The target is a monooxygenase from Pseudomonadota: MSKKAFYVRHHAKPGKREEVKLIWEKYARAYVEGMKGQIYYVYGFDDTDPDVIIAYQLSDGEATSEDFVKQPWFADYQRETAALLAAPSELRSITPQWIKGDTV

The starting binder is a nanobody, numbered sequentially along its chain: QVQLAESGGGLVQPGGSLRLSCSASGGDVDFYGMGWYRQAPGKQRELVASIFMLGSGSTNYADSVKGRFTISRDNVEKRVYLEMNNLKPEDTAVYYCNAPLLFTEYWGQGTQVTVSS

A model of the two together, with the target as the first chain:
């Protein structure tokens, strides 16, 4: 089973970054906390750009991205978040070439 | 800026085949899906076929096209294809490429498919 990483970058409207995070906490956080096969997940504020959030994750498979967008709450999450973004969010799929500490 | 470009539409006789292609350019983003919708005159836009660009590449088809249309992808080139076989007059429509991101989606300008005897 090959590992996959995903990178997401949100660009919030000026002054709205915290609200974007609160919406993620409202809809997505519990799902992410319960997600199987996920090795780590980081949801962070960009230290240089006050309007930017970066989320980064590593998992044992590719199913997590498909399952995330298929959740029954996703449409509401999508709508509420989109209203607060200044630009389309970026999503990148990454095939790891080396991971420190990986025993498998 | 992301742009979607469709190609492959045209006029074909019933029973014929067409292959639609859609490519994405102008951005450094990965879409989680790509697909095709169509809109006939006087009707609402309807899903024809979609494919996940991430993971296993799950597909979804409208019942009216199952067994006749096949969607496929090229993740590296961010391209999607629709092979349309055994075309019928009711398949006549403008076909639109669609590419969803997490919080927005992009549409192509559309390509006309006309099935006429």
């Amino acid at each position: 089973m090959s590992k996959k990483a995903f990178y997401v970058r949100h660009h919030a409207k000026p002054g709205k970054r915290e609200e974007v995070k609160l919406i993620w906490e409202k809809y997505a956080r519990a799902y992410v906390e319960g997600m199987k096969g996920q090795i780590y997940y980081v949801y962070g504020f960009d230290d240089t750009d006050p309007d930017v959030i970066i989320a980064y994750q590593l998992s044992d498979g590719e199913a997590t991205s498909e399952d995330f967008v298929k959740q029954p709450w996703f449409a509401d999450y999508q709508r509420e978040t989109a209203a607060l973004l200044a630009a389309p969010s970026e999503l990148r799929s990454i095939t790891p070439q080396w991971i420190k500490g990986d025993t498998v | 800026q992301v742009q979607l470009a469709e190609s492959g539409g045209g006029l074909v006789q019933p029973g014929g085949s067409l292959r639609l292609s859609c490519s994405a350019s102008g951005g450094d983003v990965d879409f989680y899906g790509m697909g095709w919708y169509r809109q006939a005159p006087g009707k609402q836009r309807e899903l024809v076929a979609s494919i996940f660009m991430l993971g296993s590449g799950s597909t979804n088809y409208a019942d009216s096209v199952k067994g006749r249309f096949t969607i496929s992808r090229d993740n590296v080139e961010k391209r999607v294809y629709l092979e349309m076989n055994n075309l019928k007059p009711e398949d006549t429509a403008v076909y639109y490429c669609n590419a969803p991101l997490l919080f927005t989606e992009y549409w192509g300008q559309g390509t006309q498919v006309t099935v006429s005897s």

All structures here, and all verdicts on whether a mutation strengthens, weakens or maintains binding, come from computation rather than measurement.

## Step 1: positions 28, 100 and 104

What do p.Asp28Trp in CDR1 and p.Pro100Lys and p.Thr104Asn in CDR3 do for a starting binder with no reliable pose, and thus no assignable contacts?

The variant ranks higher and becomes the parent, the design that further mutations are made on. Trp28 lies against target Tyr7 and Arg92, with a backbone hydrogen bond to the latter. Asn104 meets target Pro88, while Lys100 finds no lasting partner. The broad indole may help anchor CDR1, though no mutation is tested alone.

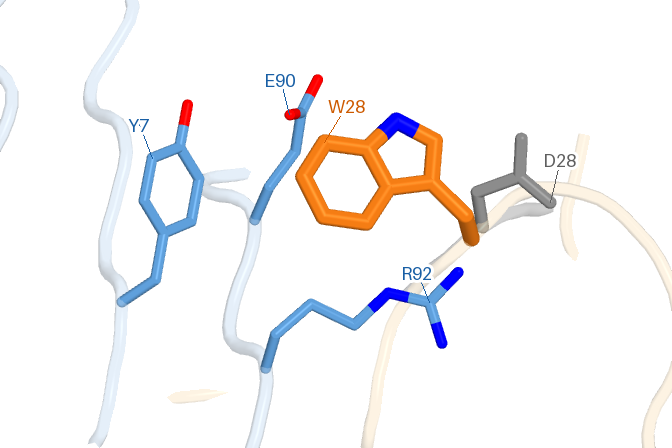
Binder p.Asp28Trp near target Tyr7, Glu90 and Arg92, with the old side chain gray, the new one orange and target residues blue. Dashes in these pictures mark polar contacts in a single prediction; only those that persist from model to model count as bonds in the text.

## Step 2: positions 30, 56 and 101

Binder Asp30 hydrogen-bonds to the backbone of target Leu91 and Ser93 and forms a salt bridge with Arg92. Ser56 hydrogen-bonds to target Glu66, and Leu101 grazes Gln78, Pro88 and Ser89. What follows from p.Asp30Ser, p.Ser56Asp and p.Leu101Glu?

The ranking is essentially unchanged, and the parent stays. Ser30 bonds to the backbone of target Ser89, Asp56 loses steady contact, and Glu101 rests on Pro88. Binder Val29 takes over the backbone pairing with Leu91, and Leu54 gains packing while Trp28, Phe103 and Asn104 lose some. Gains and losses seem to cancel.

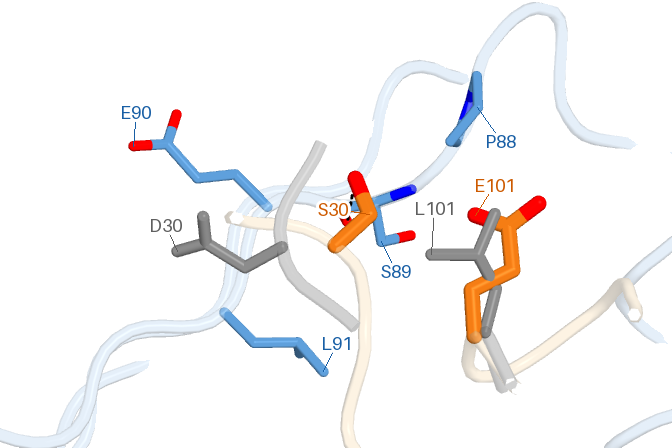
Binder p.Asp30Ser and p.Leu101Glu by target Pro88 through Leu91, with the old binder laid onto the new pose.

## Step 3: positions 55, 57 and 103

In CDR2, Gly55 skims target Glu62 and Glu66, and Gly57 skims Glu66. Binder Phe103 fills a pocket of target His10, Tyr77, Gln78, Thr81, Ala82, Leu85 and Ser89. How do p.Gly55Ile, p.Gly57Asp and p.Phe103Leu fare?

The design is inferior by the score and cannot be placed reliably. Leucine may underfill the pocket, or replacing two flexible glycines may strain CDR2.

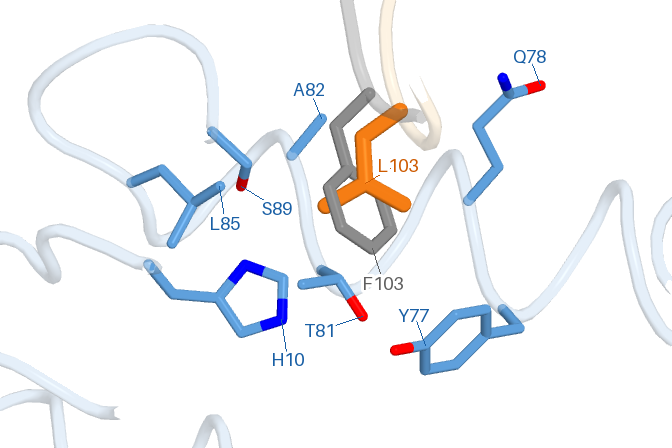
Binder p.Phe103Leu among target His10, Tyr77, Gln78, Thr81 and Leu85.

## Step 4: positions 28, 54 and 55

What about p.Trp28Phe, p.Leu54Val and p.Gly55Arg? Trp28 contacts target Tyr7 and Arg92, Leu54 brushes Phe6, Ser65, Glu66, Leu91 and Ser93, and Gly55 sits near Glu62 and Glu66.

This is expected to be a weaker binder, and its pose is uncertain. Two hydrophobic side chains shrink, possibly costing contact area, and any attraction between arginine and the nearby glutamates apparently fails to compensate.

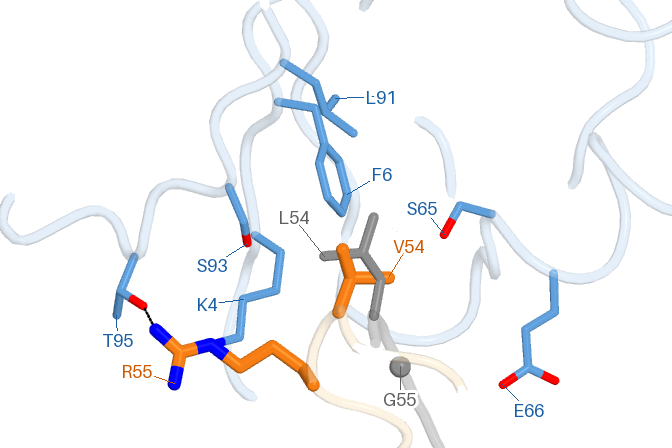
Binder p.Gly55Arg and p.Leu54Val near target Phe6, Ser65, Glu66, Leu91 and Ser93.

## Step 5: positions 52, 55 and 103

Binder Phe52 leans on target Glu66 and Val69, Gly55 borders the two glutamates, and Phe103 occupies its pocket. What happens with p.Phe52Asn, p.Gly55Glu and p.Phe103Trp?

The variant ranks far lower, with no dependable pose. Each mutation could contribute: asparagine removes an aromatic face, glutamate brings like charges together, and tryptophan may overfill the pocket.

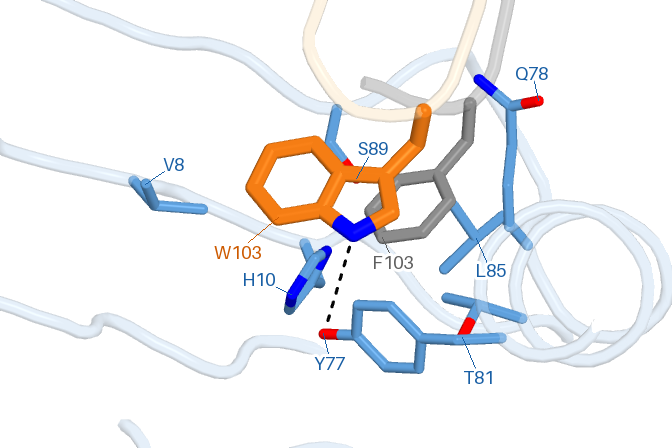
Binder p.Phe103Trp among target Val8, His10, Tyr77, Gln78 and Leu85.

## Step 6: position 52

What does p.Phe52Ser do alone, replacing the ring that covers target Glu66 and Val69?

Predicted binding is weaker, and the pose becomes unreliable. This single mutation shows that Phe52 matters, probably because its ring covers a stretch of helix that a small polar side chain cannot.

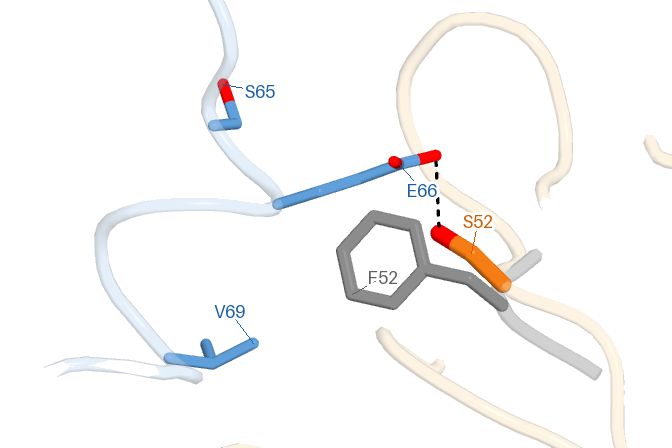
Binder p.Phe52Ser beside target Ser65, Glu66 and Val69.

## Step 7: position 106

Tyr106, in CDR3, makes only glancing contact with target Pro88. What is the effect of p.Tyr106Phe?

The two designs are comparable by the score, so the parent is kept. Phe106 brushes Pro88 just as lightly, suggesting that the hydroxyl contributes little.

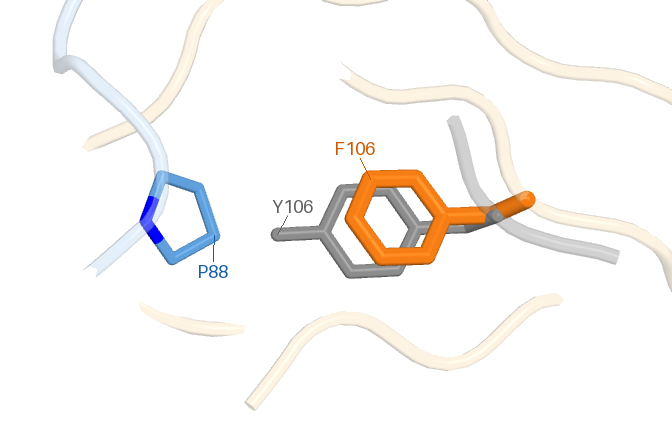
Binder p.Tyr106Phe next to target Pro88.

## Step 8: positions 29, 58 and 102

Binder Val29 rests on target Glu90, and Ser58 hydrogen-bonds to Glu66. Leu102 sits against target Val8 and Phe74, with a backbone hydrogen bond to Gln78. Where do p.Val29Gly, p.Ser58Gly and p.Leu102Asn lead?

The result is far inferior by the score and has no trustworthy pose. All three loops give up a contacting side chain. Polar asparagine seems ill suited to the greasy Val8 and Phe74 patch, but its share of the loss is unknown.

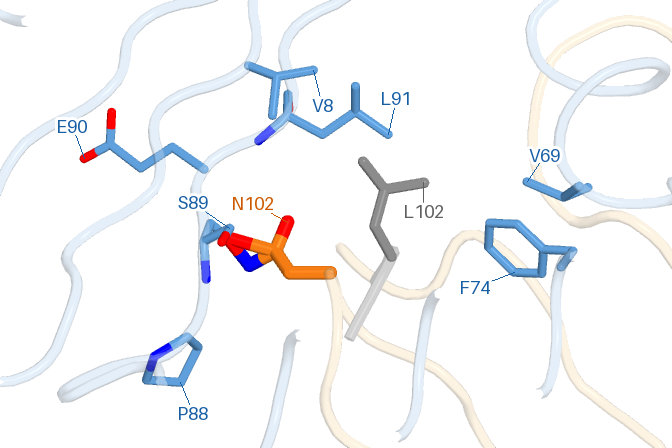
Binder p.Leu102Asn near target Val8, Val69, Phe74 and Leu91.

## Step 9: position 103

Phe103 nestles between target His10, the helix from Tyr77 to Ala82, and loop residues Leu85 and Ser89. How does p.Phe103Tyr compare?

It ranks lower and no longer docks convincingly. One added hydroxyl is enough, perhaps because it lacks room or a bonding partner. Together with the leucine and tryptophan variants, this suggests a pocket closely matched to phenylalanine.

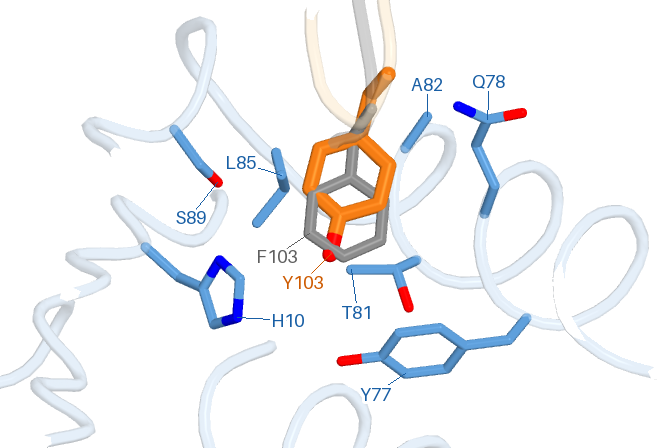
Binder p.Phe103Tyr among target His10, Tyr77, Thr81, Ala82 and Leu85.

## Step 10: positions 30, 56 and 104

What comes of p.Asp30Trp, p.Ser56Asp and p.Asn104Ser? Asp30 engages the target strand from Leu91 to Ser93, Ser56 bonds to Glu66, and Asn104 lies on Pro88.

The variant is expected to be a weaker binder. Trp30 rests on Leu91 without the former salt bridge or hydrogen bonds, Asp56 only grazes Glu66, and Ser104 keeps Pro88. The lost polar contacts may go uncompensated here, unlike in step 2.

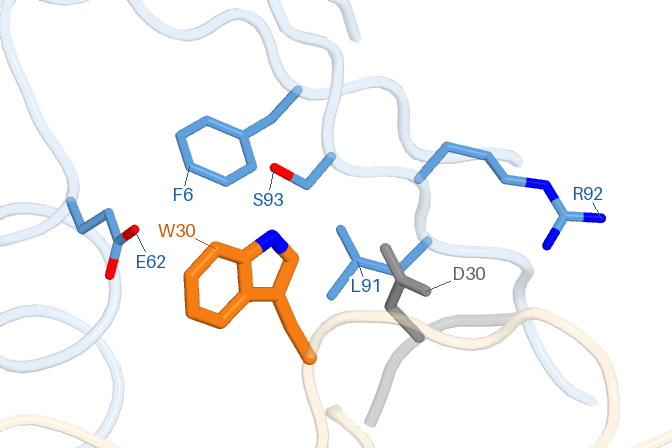
Binder p.Asp30Trp beside target Phe6, Leu91, Arg92 and Ser93.

## Step 11: positions 52, 58 and 101

Phe52 covers target Glu66 and Val69, Ser58 bonds to Glu66, and Leu101 lightly meets Gln78, Pro88 and Ser89. What do p.Phe52Leu, p.Ser58Leu and p.Leu101Ile bring?

The design ranks lower, and its placement is unresolved. Leu58 has no hydroxyl to offer Glu66, and Leu52 may be a poor substitute for a flat ring, though neither effect is isolated.

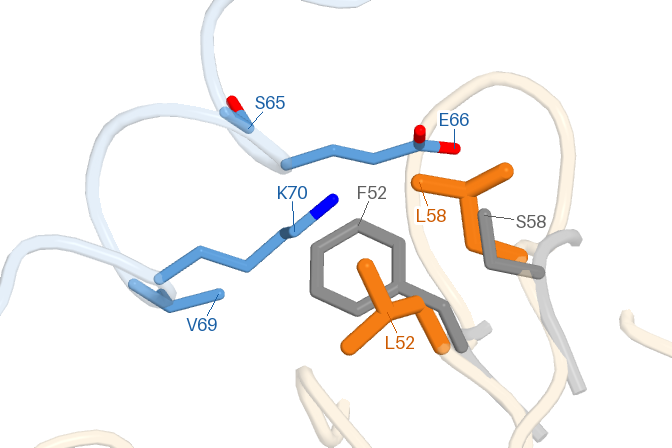
Binder p.Phe52Leu and p.Ser58Leu near target Ser65, Glu66, Val69 and Lys70.

## Step 12: positions 30, 57 and 106

Asp30 holds the target strand around Arg92, while Gly57 just reaches Glu66 and Tyr106 just reaches Pro88. How does the binder respond to p.Asp30Tyr, p.Gly57Ser and p.Tyr106Trp?

It is far superior by the score and becomes the parent. Tyr30 lies across target Pro88, Ser89 and Glu90, Trp106 settles against Pro88, and Ser57 makes no stable contact. Binder Val29 now pairs with the Leu91 backbone, and Leu54 meets Leu91 and Ser93. Lost are the contacts of Trp28 with Arg92, Ser56 with Glu66, and Asn104 with Pro88.

Step 2 shows a similar strand shift without a gain, so the likelier explanation is the two aromatic rings against the proline, a favorable kind of packing. The credit cannot be divided.

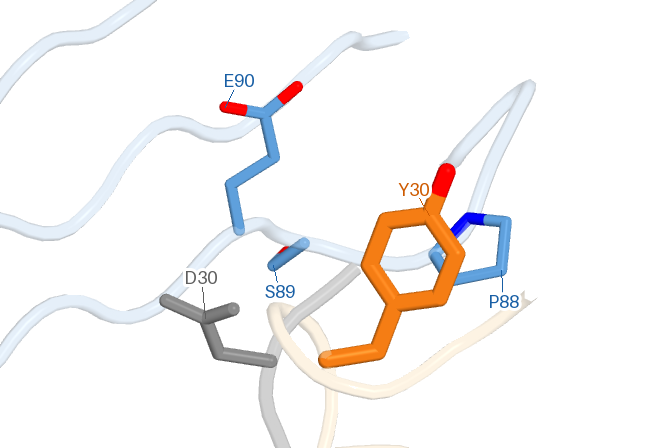
Binder p.Asp30Tyr by target Pro88, Ser89 and Glu90, with the old binder laid onto the new pose.

## Step 13: position 101

In this parent, Leu101 presses against target Pro88. What does p.Leu101Gly do?

The variant is expected to be a stronger binder and is carried forward. Gly101 only skims target Gln78, but binder Asn104 regains Pro88 and Leu54 adds Arg92. Removing the side chain may relieve crowding or let CDR3 bend so that its neighbors fit better.

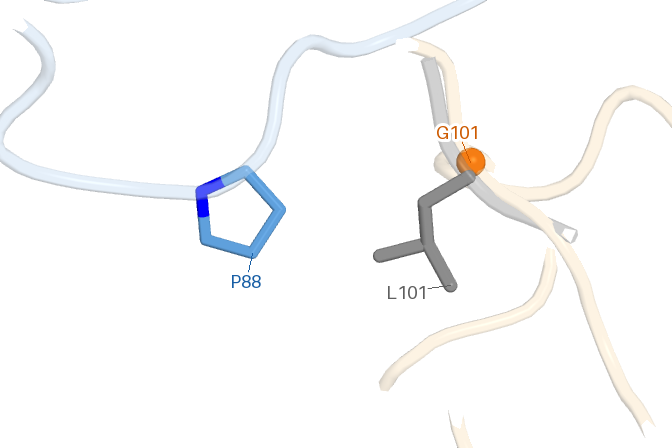
Binder p.Leu101Gly near target Pro88.

## Step 14: positions 29, 30 and 101

Val29 contacts target Glu90 and Arg92 and pairs with the Leu91 backbone, Tyr30 covers Pro88 and Glu90, and Gly101 skims Gln78. What results from p.Val29Ile, p.Tyr30Ser and p.Gly101Ala?

The design ranks far lower. Ile29 keeps only the backbone pairing, Ser30 bonds to the Ser89 backbone, and Ala101 still grazes Gln78. Losing the ring over Pro88 is a plausible cause, although the other mutations may contribute.

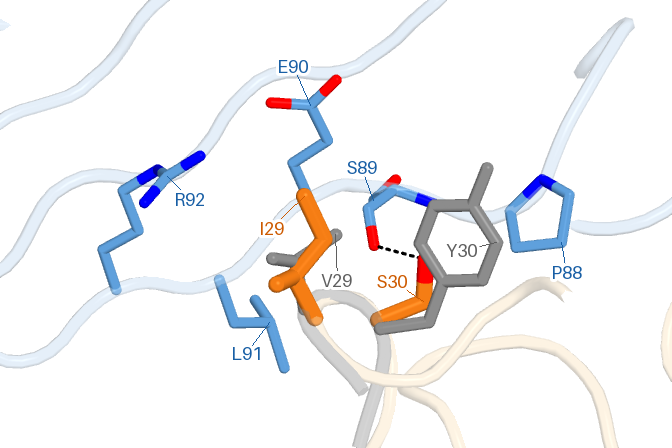
Binder p.Tyr30Ser and p.Val29Ile along target Pro88 through Arg92.

## Step 15: position 29

What happens when p.Val29Arg alone replaces the valine that touches target Glu90 and Arg92 and bonds to Leu91?

Predicted binding is about the same, and the parent remains. Arg29 retains the Glu90 contact and the Leu91 backbone bond, though not the Arg92 packing. The main chain appears to do much of the work here.

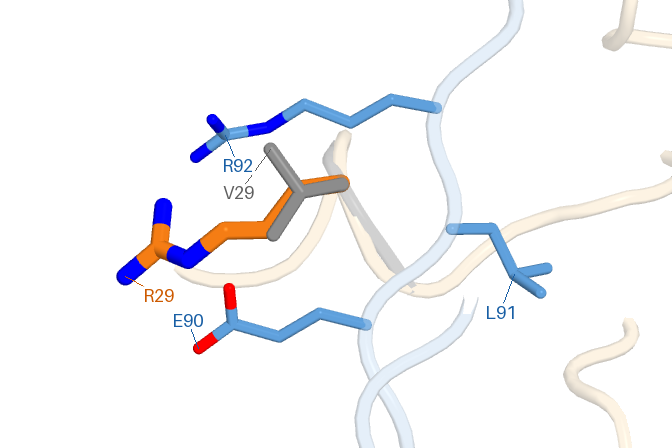
Binder p.Val29Arg beside target Glu90, Leu91 and Arg92.

## Step 16: positions 30, 101 and 104

Tyr30 lies on target Pro88 and Glu90, Gly101 brushes Gln78, and Asn104 meets Pro88. How do p.Tyr30Asp, p.Gly101Thr and p.Asn104Thr fare?

This is expected to be a much weaker binder. Thr101 and Thr104 keep similar contacts, but Asp30 returns to target Leu91, Arg92 and Ser93, and binder Val29 loses its hold on Glu90 and Leu91. Binder Leu54 trades Arg92 for Phe6, Ser56 regains Glu66, and Leu102 reaches Phe68. These additions apparently cannot offset giving up Tyr30 and Gly101.

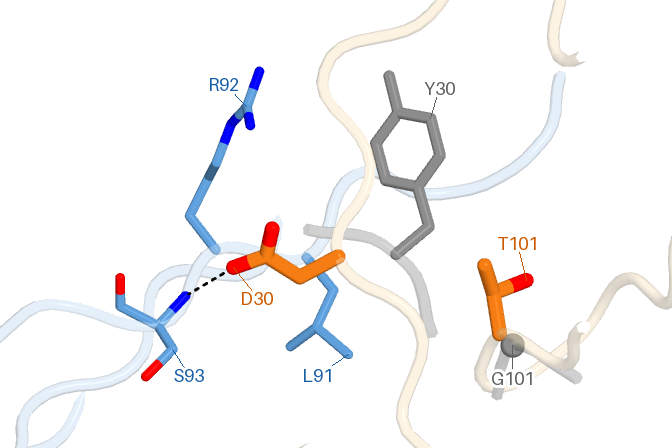
Binder p.Tyr30Asp and p.Gly101Thr with target Leu91, Arg92 and Ser93, the old binder laid onto the new pose.

## What does this target want from a binder?

The best design, from step 13, has this sequence: QVQLAESGGGLVQPGGSLRLSCSASGGWVYFYGMGWYRQAPGKQRELVASIFMLGSSSTNYADSVKGRFTISRDNVEKRVYLEMNNLKPEDTAVYYCNAKGLFNEWWGQGTQVTVSS

It carries p.Asp28Trp, p.Asp30Tyr, p.Gly57Ser, p.Pro100Lys, p.Leu101Gly, p.Thr104Asn and p.Tyr106Trp, ranks far higher than the start, and has a confidently predicted interface.

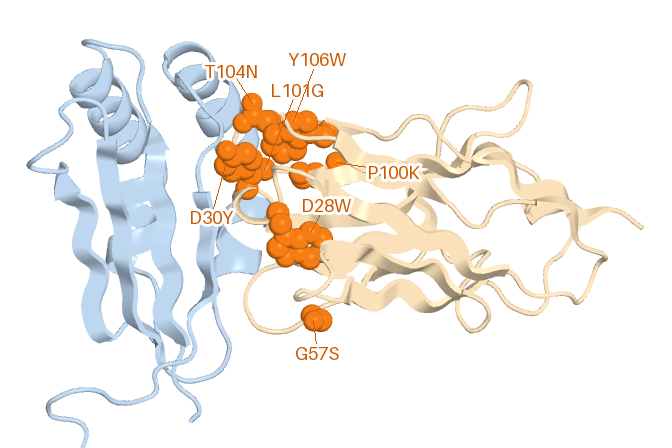
The final complex, with the target pale blue, the binder pale orange and side chains that differ from the start as orange spheres.

In CDR3, the predictions favor Phe103 in the pocket lined by target His10, Tyr77 and Leu85, hydrophobic Leu102 against Phe74 and Leu91, and glycine at 101. They also favor surrounding target Pro88 with binder Tyr30, Asn104 and Trp106. In CDR1, position 29 pairs with the Leu91 backbone and accepts valine or arginine, while Tyr32, never varied, covers target Val69 and Phe74.

In CDR2, they favor aromatic Phe52 against target Ser65 and Glu66, Ser58 bonding to Glu66, Leu54 along Leu91 to Ser93, and Gly55 with its backbone bond to Ser93.

The clearest things to avoid are a hydroxyl on Phe103 and serine at 52, each unfavorable alone. Resizing residue 103, replacing Gly55, making 102 polar and exchanging Tyr30 for a small polar residue also accompany weaker predicted binding, though only in combination with other mutations.